Nanobody variants against an anti-sigma factor antagonist

The target is an anti-sigma factor antagonist from Actinomycetes: MSPLQITVRNAASGPVLGIIGELDHTTAPQLRDLLATLTLQPGQRLVLDLGRMQFCDSSGITALIVARNHALAAQADITLAAVPAHTLRVLHIVGLDQVFRLNPDSQAATQP

The starting binder is a nanobody, numbered sequentially along its chain: EVQLVESGGGLVQAGGSLRLSCVASGITDFDGIKAWYRQPPGNERDWVATILGGDTFYADSVKGRFTVSRDNAKNTLYLQMNSLEPEDTATYYCWDLDNEIWGQGTLVTVSS

Structure prediction before any mutation:
Amino acid sequence: MSPLQITVRNAASGPVLGIIGELDHTTAPQLRDLLATLTLQPGQRLVLDLGRMQFCDSSGITALIVARNHALAAQADITLAAVPAHTLRVLHIVGLDQVFRLNPDSQAATQP
Amino acid sequence: EVQLVESGGGLVQAGGSLRLSCVASGITDFDGIKAWYRQPPGNERDWVATILGGDTFYADSVKGRFTVSRDNAKNTLYLQMNSLEPEDTATYYCWDLDNEIWGQGTLVTVSS
Repeated sequence: MSPLQITVRNAASGPVLGIIGELDHTTAPQLRDLLATLTLQPGQRLVLDLGRMQFCDSSGITALIVARNHALAAQADITLAAVPAHTLRVLHIVGLDQVFRLNPDSQAATQP
Repeated sequence: EVQLVESGGGLVQAGGSLRLSCVASGITDFDGIKAWYRQPPGNERDWVATILGGDTFYADSVKGRFTVSRDNAKNTLYLQMNSLEPEDTATYYCWDLDNEIWGQGTLVTVSS
């Protein structure tokens, strides 16, 4: 019954984090803590699957940027997959839809 | 009531510089997500830059020439614009995501 659950799986391209539930100021530390334990290799891709994310506010957006910074620091790439319409509108308003690599399909995001 | 007021616009020669300011009043947390937009004459508003926490993001057209920053003690967002070109002529607006408000805009005219 957690308001946020994060699943981790490994694809050929790199780790895939499934974000399930609500990503906000209360739950964002969960994602930050997981990222701190996550090891990325140069050339890998971190995929954040947002298809089951029910809510995302400005703290949630900031946490997505923290994930991006983590990937870039490791010389890895990042892709946001299956971004819900409500979150995509927010990303667009602040220009971050031009900053993130976006893929509508989680499976496709793990491929070159 | 939250208000944003831009200032610092004016007429400048191509190659010149300007610093825009956006002062916020009535805001409880200035460290939230802020953005600059611009509206060239006869065109739609275009995203220019976003600041969130310590991270900054820029549209490709201004990257390397413009710098967004803020002073939380003064509730002020800045846009330093260098190497200005006639194509930078626009009304510049600041935007606050959390309160979903625009400022009134400040006109920048870059003459060739």

All structures and outcomes here are model-based predictions, untested by experiment.

What is the expected affinity change for L52V/D55N/F57N? In the binder's CDR2, L52 rests on target T62 and I65, D55 touches I65 and hydrogen-bonds to N69, and F57 covers I65, L96 and V99.

Prediction: A decrease. N55 preserves the old contacts, but V52 trades target I65 for L96, and N57 reaches only V99. Smaller side chains probably leave this hydrophobic patch poorly covered, despite a new hydrogen bond from the binder's I33 backbone to target S58.

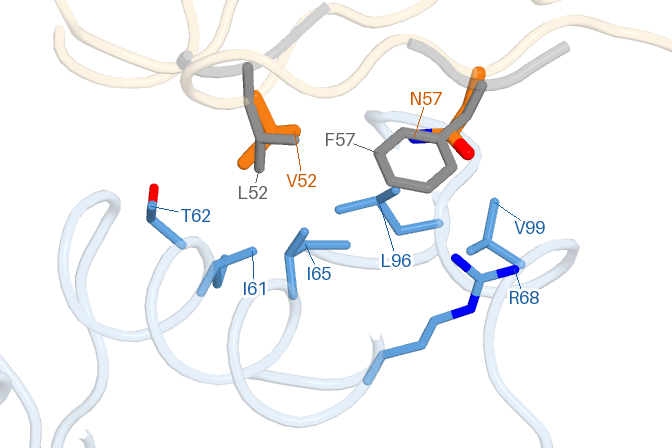
L52V and F57N near target T62, I65, L96 and V99, with old side chains gray, new ones orange and target residues blue. Here and below, any dashes link polar atoms that lie close in one sampled model; the text follows the consensus of the predictions, so the two can differ.

If you tried D55Q/L97W/D98N, what would you anticipate for binding? D55 meets target I65 and N69. In CDR3, L97 lies against target S58, V90 and V94, and D98 hydrogen-bonds to S58.

Prediction: A decline. Q55 still bonds to target N69 but leaves I65, and N98 only grazes S58. W97 spreads across target D57, I61, V90 and V94, where its large ring may be an awkward fit.

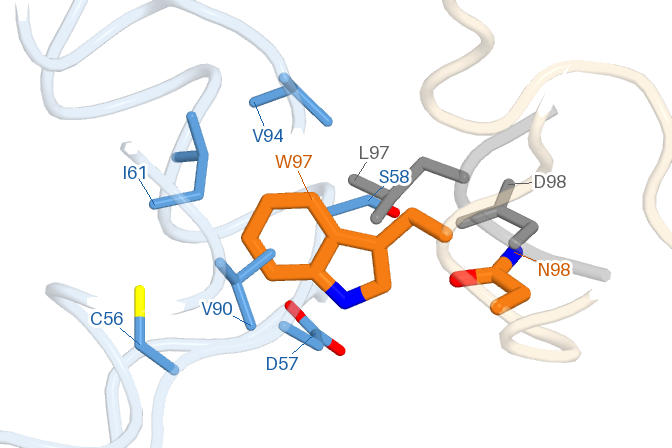
L97W and D98N beside target D57, S58, I61, V90 and V94.

D55Y/E100K: keep or toss? D55 contacts target I65 and N69, while E100 in CDR3 has no lasting contact.

Prediction: Toss; binding worsens. Y55 lies against target I65 and N69 without the hydrogen bond, and K100 stays unengaged. The lost bond or the charge shift could matter, but neither is isolated.

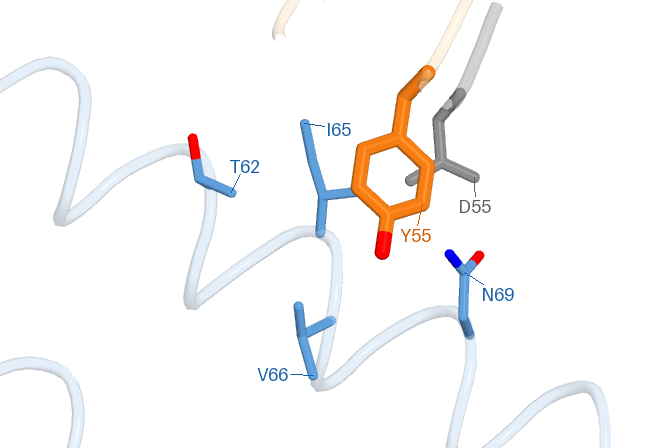
D55Y beside target I65 and N69.

Does binding survive I33R/F57I/D98E intact? I33 in CDR1 nestles against target S58, I61 and V94, F57 covers I65, L96 and V99, and D98 bonds to S58.

Prediction: No, it weakens sharply. The variant has no reliable modelled position on the target. Placing a charged arginine among hydrophobic residues while removing an aromatic ring is a plausible cause.

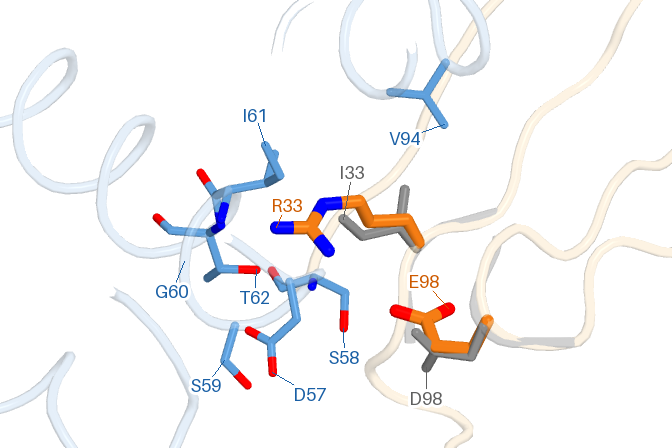
I33R and D98E near target S58, I61 and V94, with the variant laid onto the earlier design's pose.

Rank D55G/D98R against the current lead, still the starting design: which binds more strongly? The two aspartates hydrogen-bond to target N69 and S58, respectively, and D55 also touches I65.

Prediction: Neither; they look equivalent, and the lead stays. Both new residues lack steady contacts, but the binder's G54 backbone picks up a hydrogen bond to target N69. Neither aspartate seems essential.

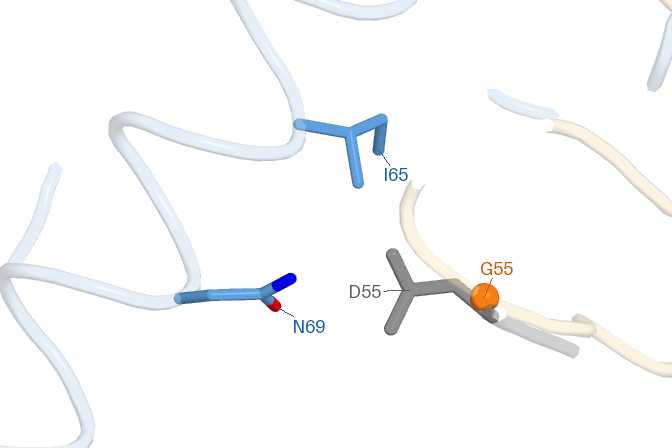
D55G near target I65 and N69.

What affinity change is expected for D31S/L52I/E100K? L52 sits against target T62 and I65, whereas D31 in CDR1 and E100 hold no steady contact.

Prediction: An increase, making this the current lead. I52 retains both neighbors and adds target L96, while S31 and K100 remain unengaged. Isoleucine's branching may suit the hydrophobic surface, though removing two negative charges could also contribute.

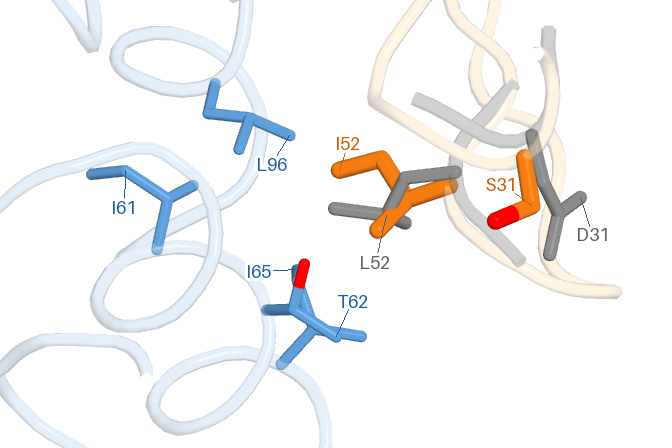
L52I and D31S, with target T62, I65 and L96.

What would you anticipate for binding with I52L/W95F/L97A? I52 touches target T62, I65 and L96. In CDR3, W95 leans on target I93, and L97 on S58, V90 and V94.

Prediction: A decline. L52 exchanges target L96 for I61, F95 meets I93 and V94, and A97 merely brushes V94. Shrinking two CDR3 side chains may loosen the fit, and reversing the mutation at 52 may add to that.

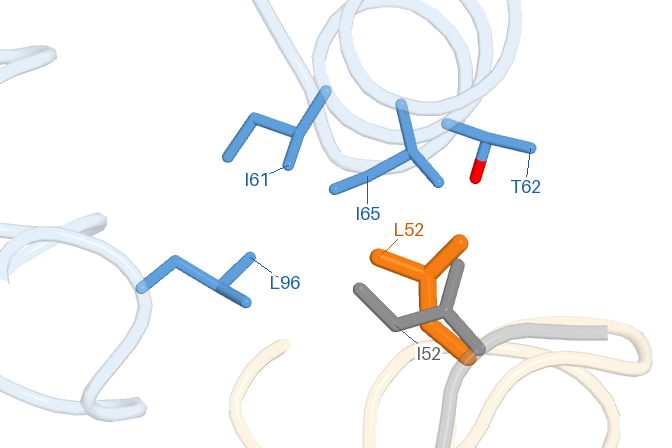
I52L among target I61, T62, I65 and L96.

G53A/D55Y: keep or toss? G53 in CDR2 has no regular partner, and D55 meets target I65 and N69.

Prediction: Toss; binding worsens. A53 hardly reaches target T62, and Y55 holds only I65. Binder I52 shifts from target L96 to I61, binder I33 loses I61, and binder D98 loses its bond to S58. The loops appear to resettle unfavorably in this setting.

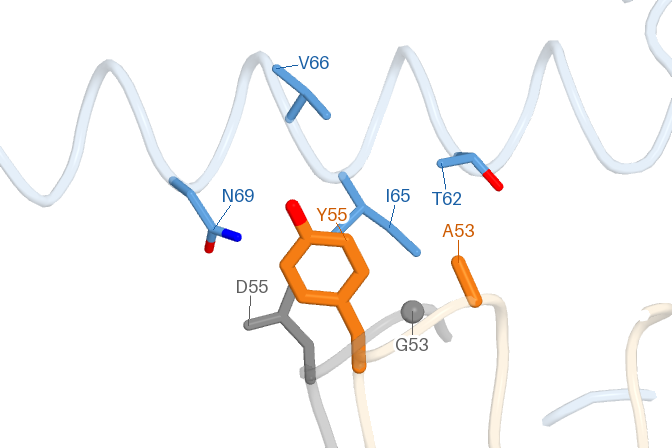
D55Y and G53A near target T62, I65 and N69.

Does binding come through D55V/F57I intact? D55 touches target I65 and bonds to N69, while F57 spans I65, L96 and V99.

Prediction: No, it weakens greatly. V55 only skims target I65, R68, N69 and V99, and I57 keeps L96 and V99 but misses I65. Hydrophobicity alone seems insufficient here, and the ring's reach probably matters.

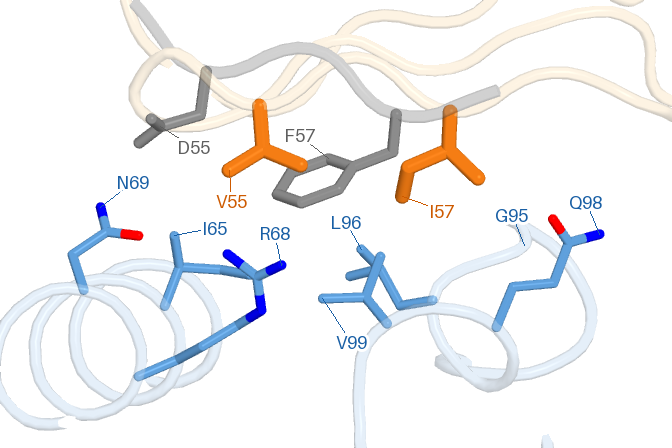
F57I and D55V facing target I65, N69, L96 and V99.

Which binds more strongly, D55Y/L97N/D98N or the current lead? D55 contacts target I65 and N69, L97 rests on S58, V90 and V94, and D98 bonds to S58.

Prediction: The variant appears stronger and becomes the lead. Y55 lies over target T62 and I65, N97 touches just V94, and N98 disengages. Binder framework residue W102 gains target I93, binder I52 trades T62 and L96 for I61, and binder I33 loses I61. These contacts do not readily explain the gain. Since D55Y also appears in two losing variants, its value may depend on the accompanying CDR3 mutations.

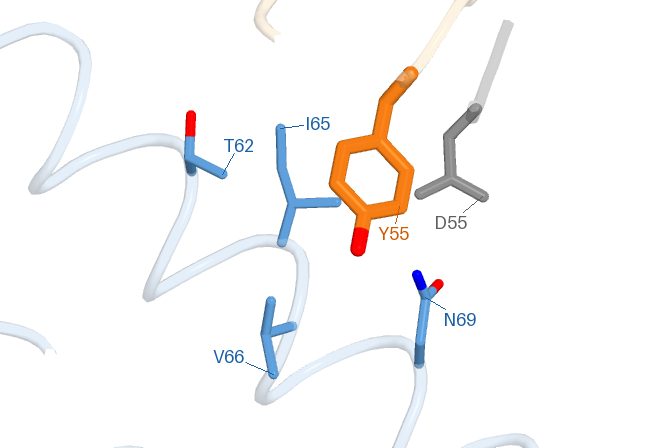
D55Y alongside target T62, I65 and N69.

What is the expected affinity change for K34H/G53A? Neither K34 in CDR1 nor G53 consistently touches the target.

Prediction: An increase, and both mutations join the lead. H34 makes no steady contact, while A53 settles against target T62, which binder Y55 releases. The methyl group may fill a small gap that it barely reached in the earlier G53A variant, although K34H could share the credit.

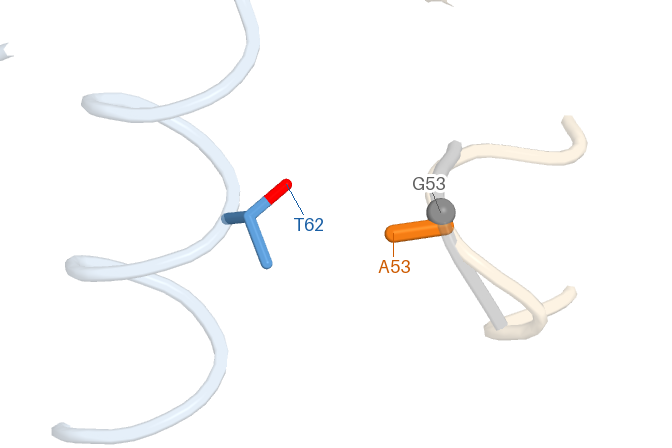
G53A next to target T62.

If you tried I52L/A53Y/Y55L, what would you anticipate? These CDR2 residues line one target helix, with I52 on I61 and I65, A53 on T62, and Y55 on I65.

Prediction: A steep decline in binding. L52 moves to target T62 and I65, Y53 only grazes S58 and T62, and L55 scarcely reaches I65. A tyrosine at 53 may be too bulky for the loop to sit closely.

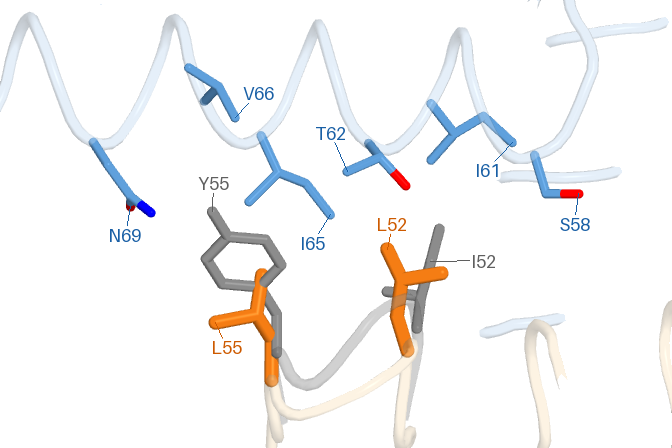
I52L and Y55L near target I61, T62 and I65.

T50D/A53Y/F57W: keep or toss? T50 in CDR2 touches target V94 and hydrogen-bonds to its backbone. A53 meets target T62, and F57 covers I65, L96 and V99.

Prediction: Toss; binding worsens drastically. No dependable complex emerges, so the new contacts are unknown. Aspartate cannot donate a hydrogen bond as threonine does, and two enlarged side chains could crowd the interface.

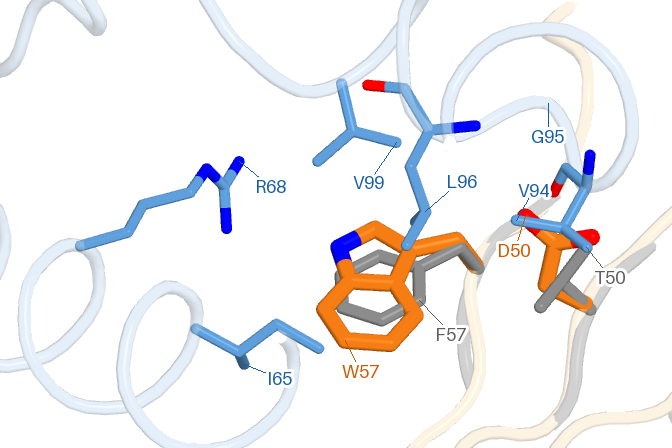
F57W and T50D near target I65, V94, L96 and V99, with the variant laid onto the earlier design's pose.

Does binding survive I33M/Y55N/F57V intact? I33 now touches target S58 and V94, Y55 rests on I65, and F57 spans I65, L96 and V99.

Prediction: No, it weakens severely. M33 reaches target I61, V90 and V94, and N55 keeps I65, but V57 loses it. Binder W47 gains target V99, while binder I52, A53 and W102 lose I65, T62 and I93, respectively. Such scattered losses suggest that the whole binder sits differently.

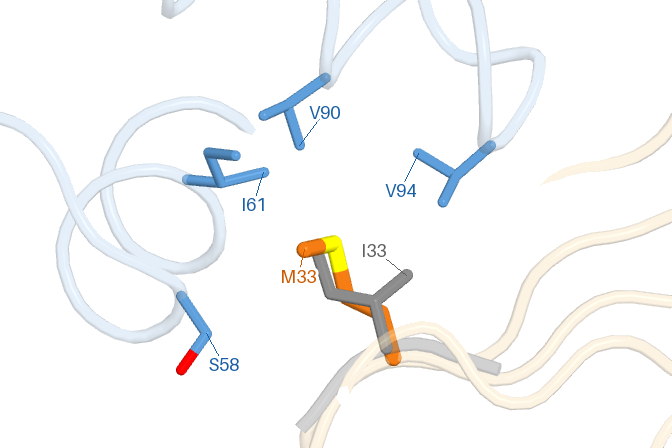
I33M among target S58, I61, V90 and V94.

Rank I33H/T50W/N97L against the current lead: which binds more strongly? All three original residues touch target V94, with I33 also meeting S58 and T50 bonding to the V94 backbone.

Prediction: The lead, by a wide margin. The variant's placement is too uncertain to assign contacts. Tryptophan removes the threonine hydroxyl and adds considerable bulk, probably overcrowding the space around target V94.

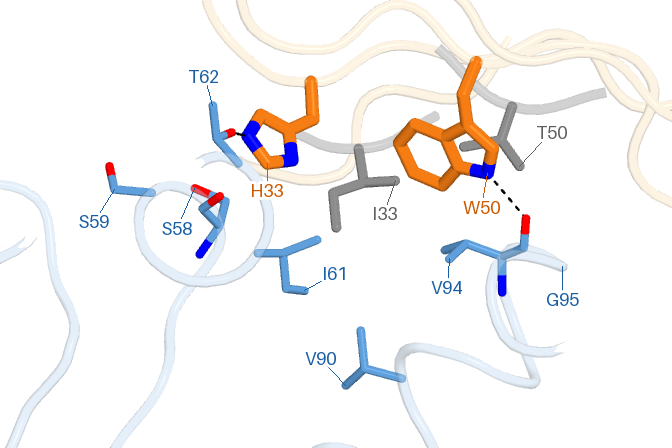
I33H and T50W near target S58, I61 and V94.

What affinity change is expected for I33T/I52L/N97D? I33 meets target S58 and V94, I52 meets I61 and I65, and N97 meets V94.

Prediction: A large decrease. T33 and D97 touch only target V94, and L52 swaps I61 for T62. Binder framework residues Y37 and W102 both stop pressing against target I93. Added polarity and a negative charge beside V94 may unsettle this hydrophobic area.

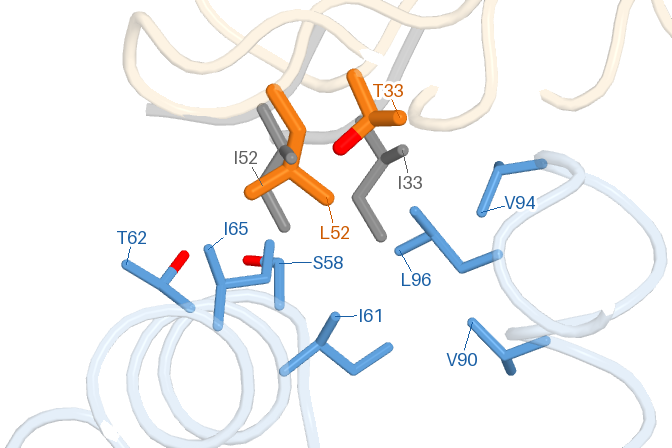
I52L and I33T near target S58, I61, T62, I65 and V94.

What would you anticipate for binding with Y55F/N97F? Y55 lies against target I65, and N97 against V94.

Prediction: A marked decline. F55 touches target I65 and V66, while F97 leaves V94 for V90. As with the earlier tryptophan, a ring at 97 may fit poorly, but the missing tyrosine hydroxyl could also matter.

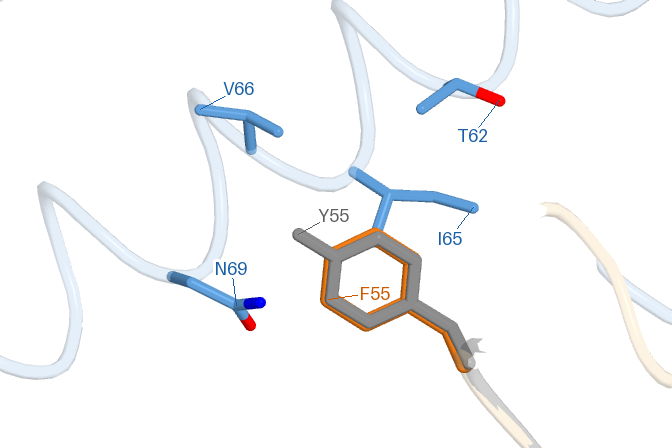
Y55F beside target I65 and V66.

I33F/A53T/Y55M: keep or toss? I33 contacts target S58 and V94, A53 contacts T62, and Y55 contacts I65.

Prediction: Toss; binding worsens greatly. F33 adds target I61 to the old contacts, but binder I52 loses it. T53 barely meets target T62, and M55 stays on I65. The larger residues at 33 and 53 may push CDR2 out of place.

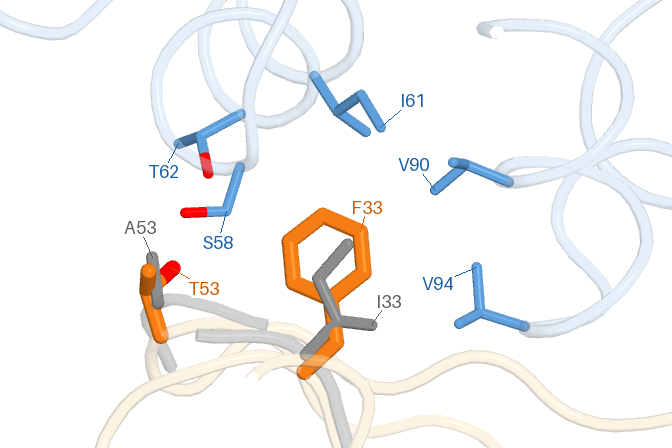
I33F and A53T near target S58, I61, T62 and V94.

Does binding come through I33W/I52L intact? I33 rests on target S58 and V94, and I52 on I61 and I65.

Prediction: No, it weakens substantially. W33 extends over target I61, V90, V94 and L96, and L52 keeps the old contacts, but binder A53 loses target T62. The tryptophan may act as a wedge, touching more of the target while spoiling the neighboring fit.

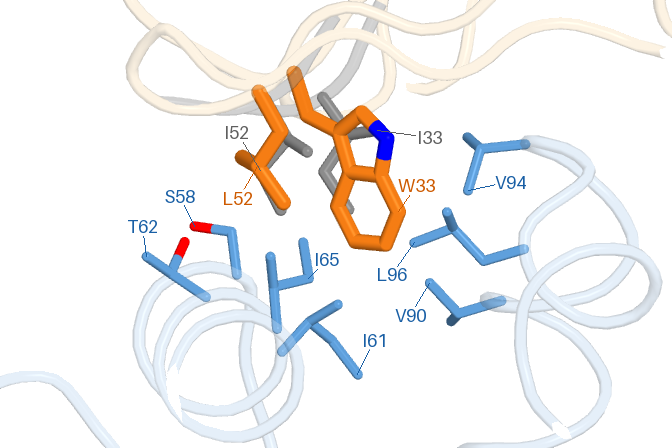
I33W and I52L among target I61, I65, V90, V94 and L96.

The best design overall carries D31S/K34H/L52I/G53A/D55Y/L97N/D98N/E100K. It has a confidently modelled interface and is predicted to bind far better than the start.

Its sequence is: EVQLVESGGGLVQAGGSLRLSCVASGITDFSGIHAWYRQPPGNERDWVATIIAGYTFYADSVKGRFTVSRDNAKNTLYLQMNSLEPEDTATYYCWDNNNKIWGQGTLVTVSS

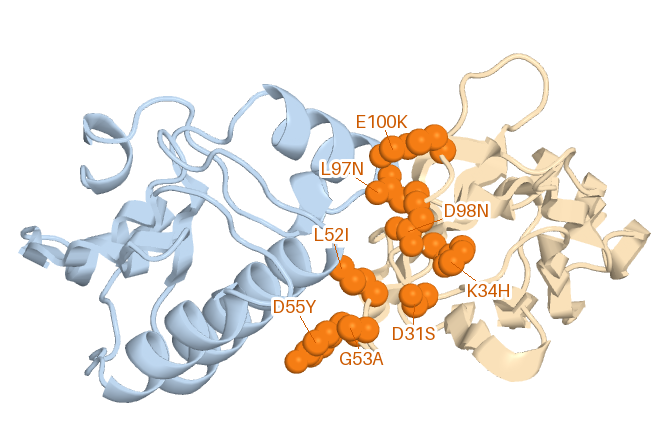
The final complex, with the target pale blue, the binder pale orange and side chains that differ from the start as orange spheres.

What does this target want from a binder? The predictions favor close coverage of a largely hydrophobic helical surface, anchored by hydrogen bonds to the target backbone. Binder Y37 bonds to the backbone of target I93, and binder W47 and T50 to that of V94. The aromatic binder residues Y37, W95 and W102 gather around target I93, while W47 also covers G95 and Q98.

In CDR1, the predictions favor isoleucine at 33, against target S58 and V94. In CDR2, they favor threonine at 50, isoleucine at 52 against target I61 and I65, a small alanine at 53 against T62, and phenylalanine at 57 across I65, L96 and V99. Tyrosine at 55, on target I65, is favored only together with asparagines at 97 and 98 in CDR3, where N97 supplies a compact, neutral neighbor for target V94. The original aspartate hydrogen bonds to target S58 and N69 appear dispensable.

The predictions argue against replacing binder I33, T50 or F57, enlarging 53 beyond alanine, or putting a ring or negative charge at 97. Every variant that does so is predicted to bind worse, though each carries several mutations, so these preferences remain inferences.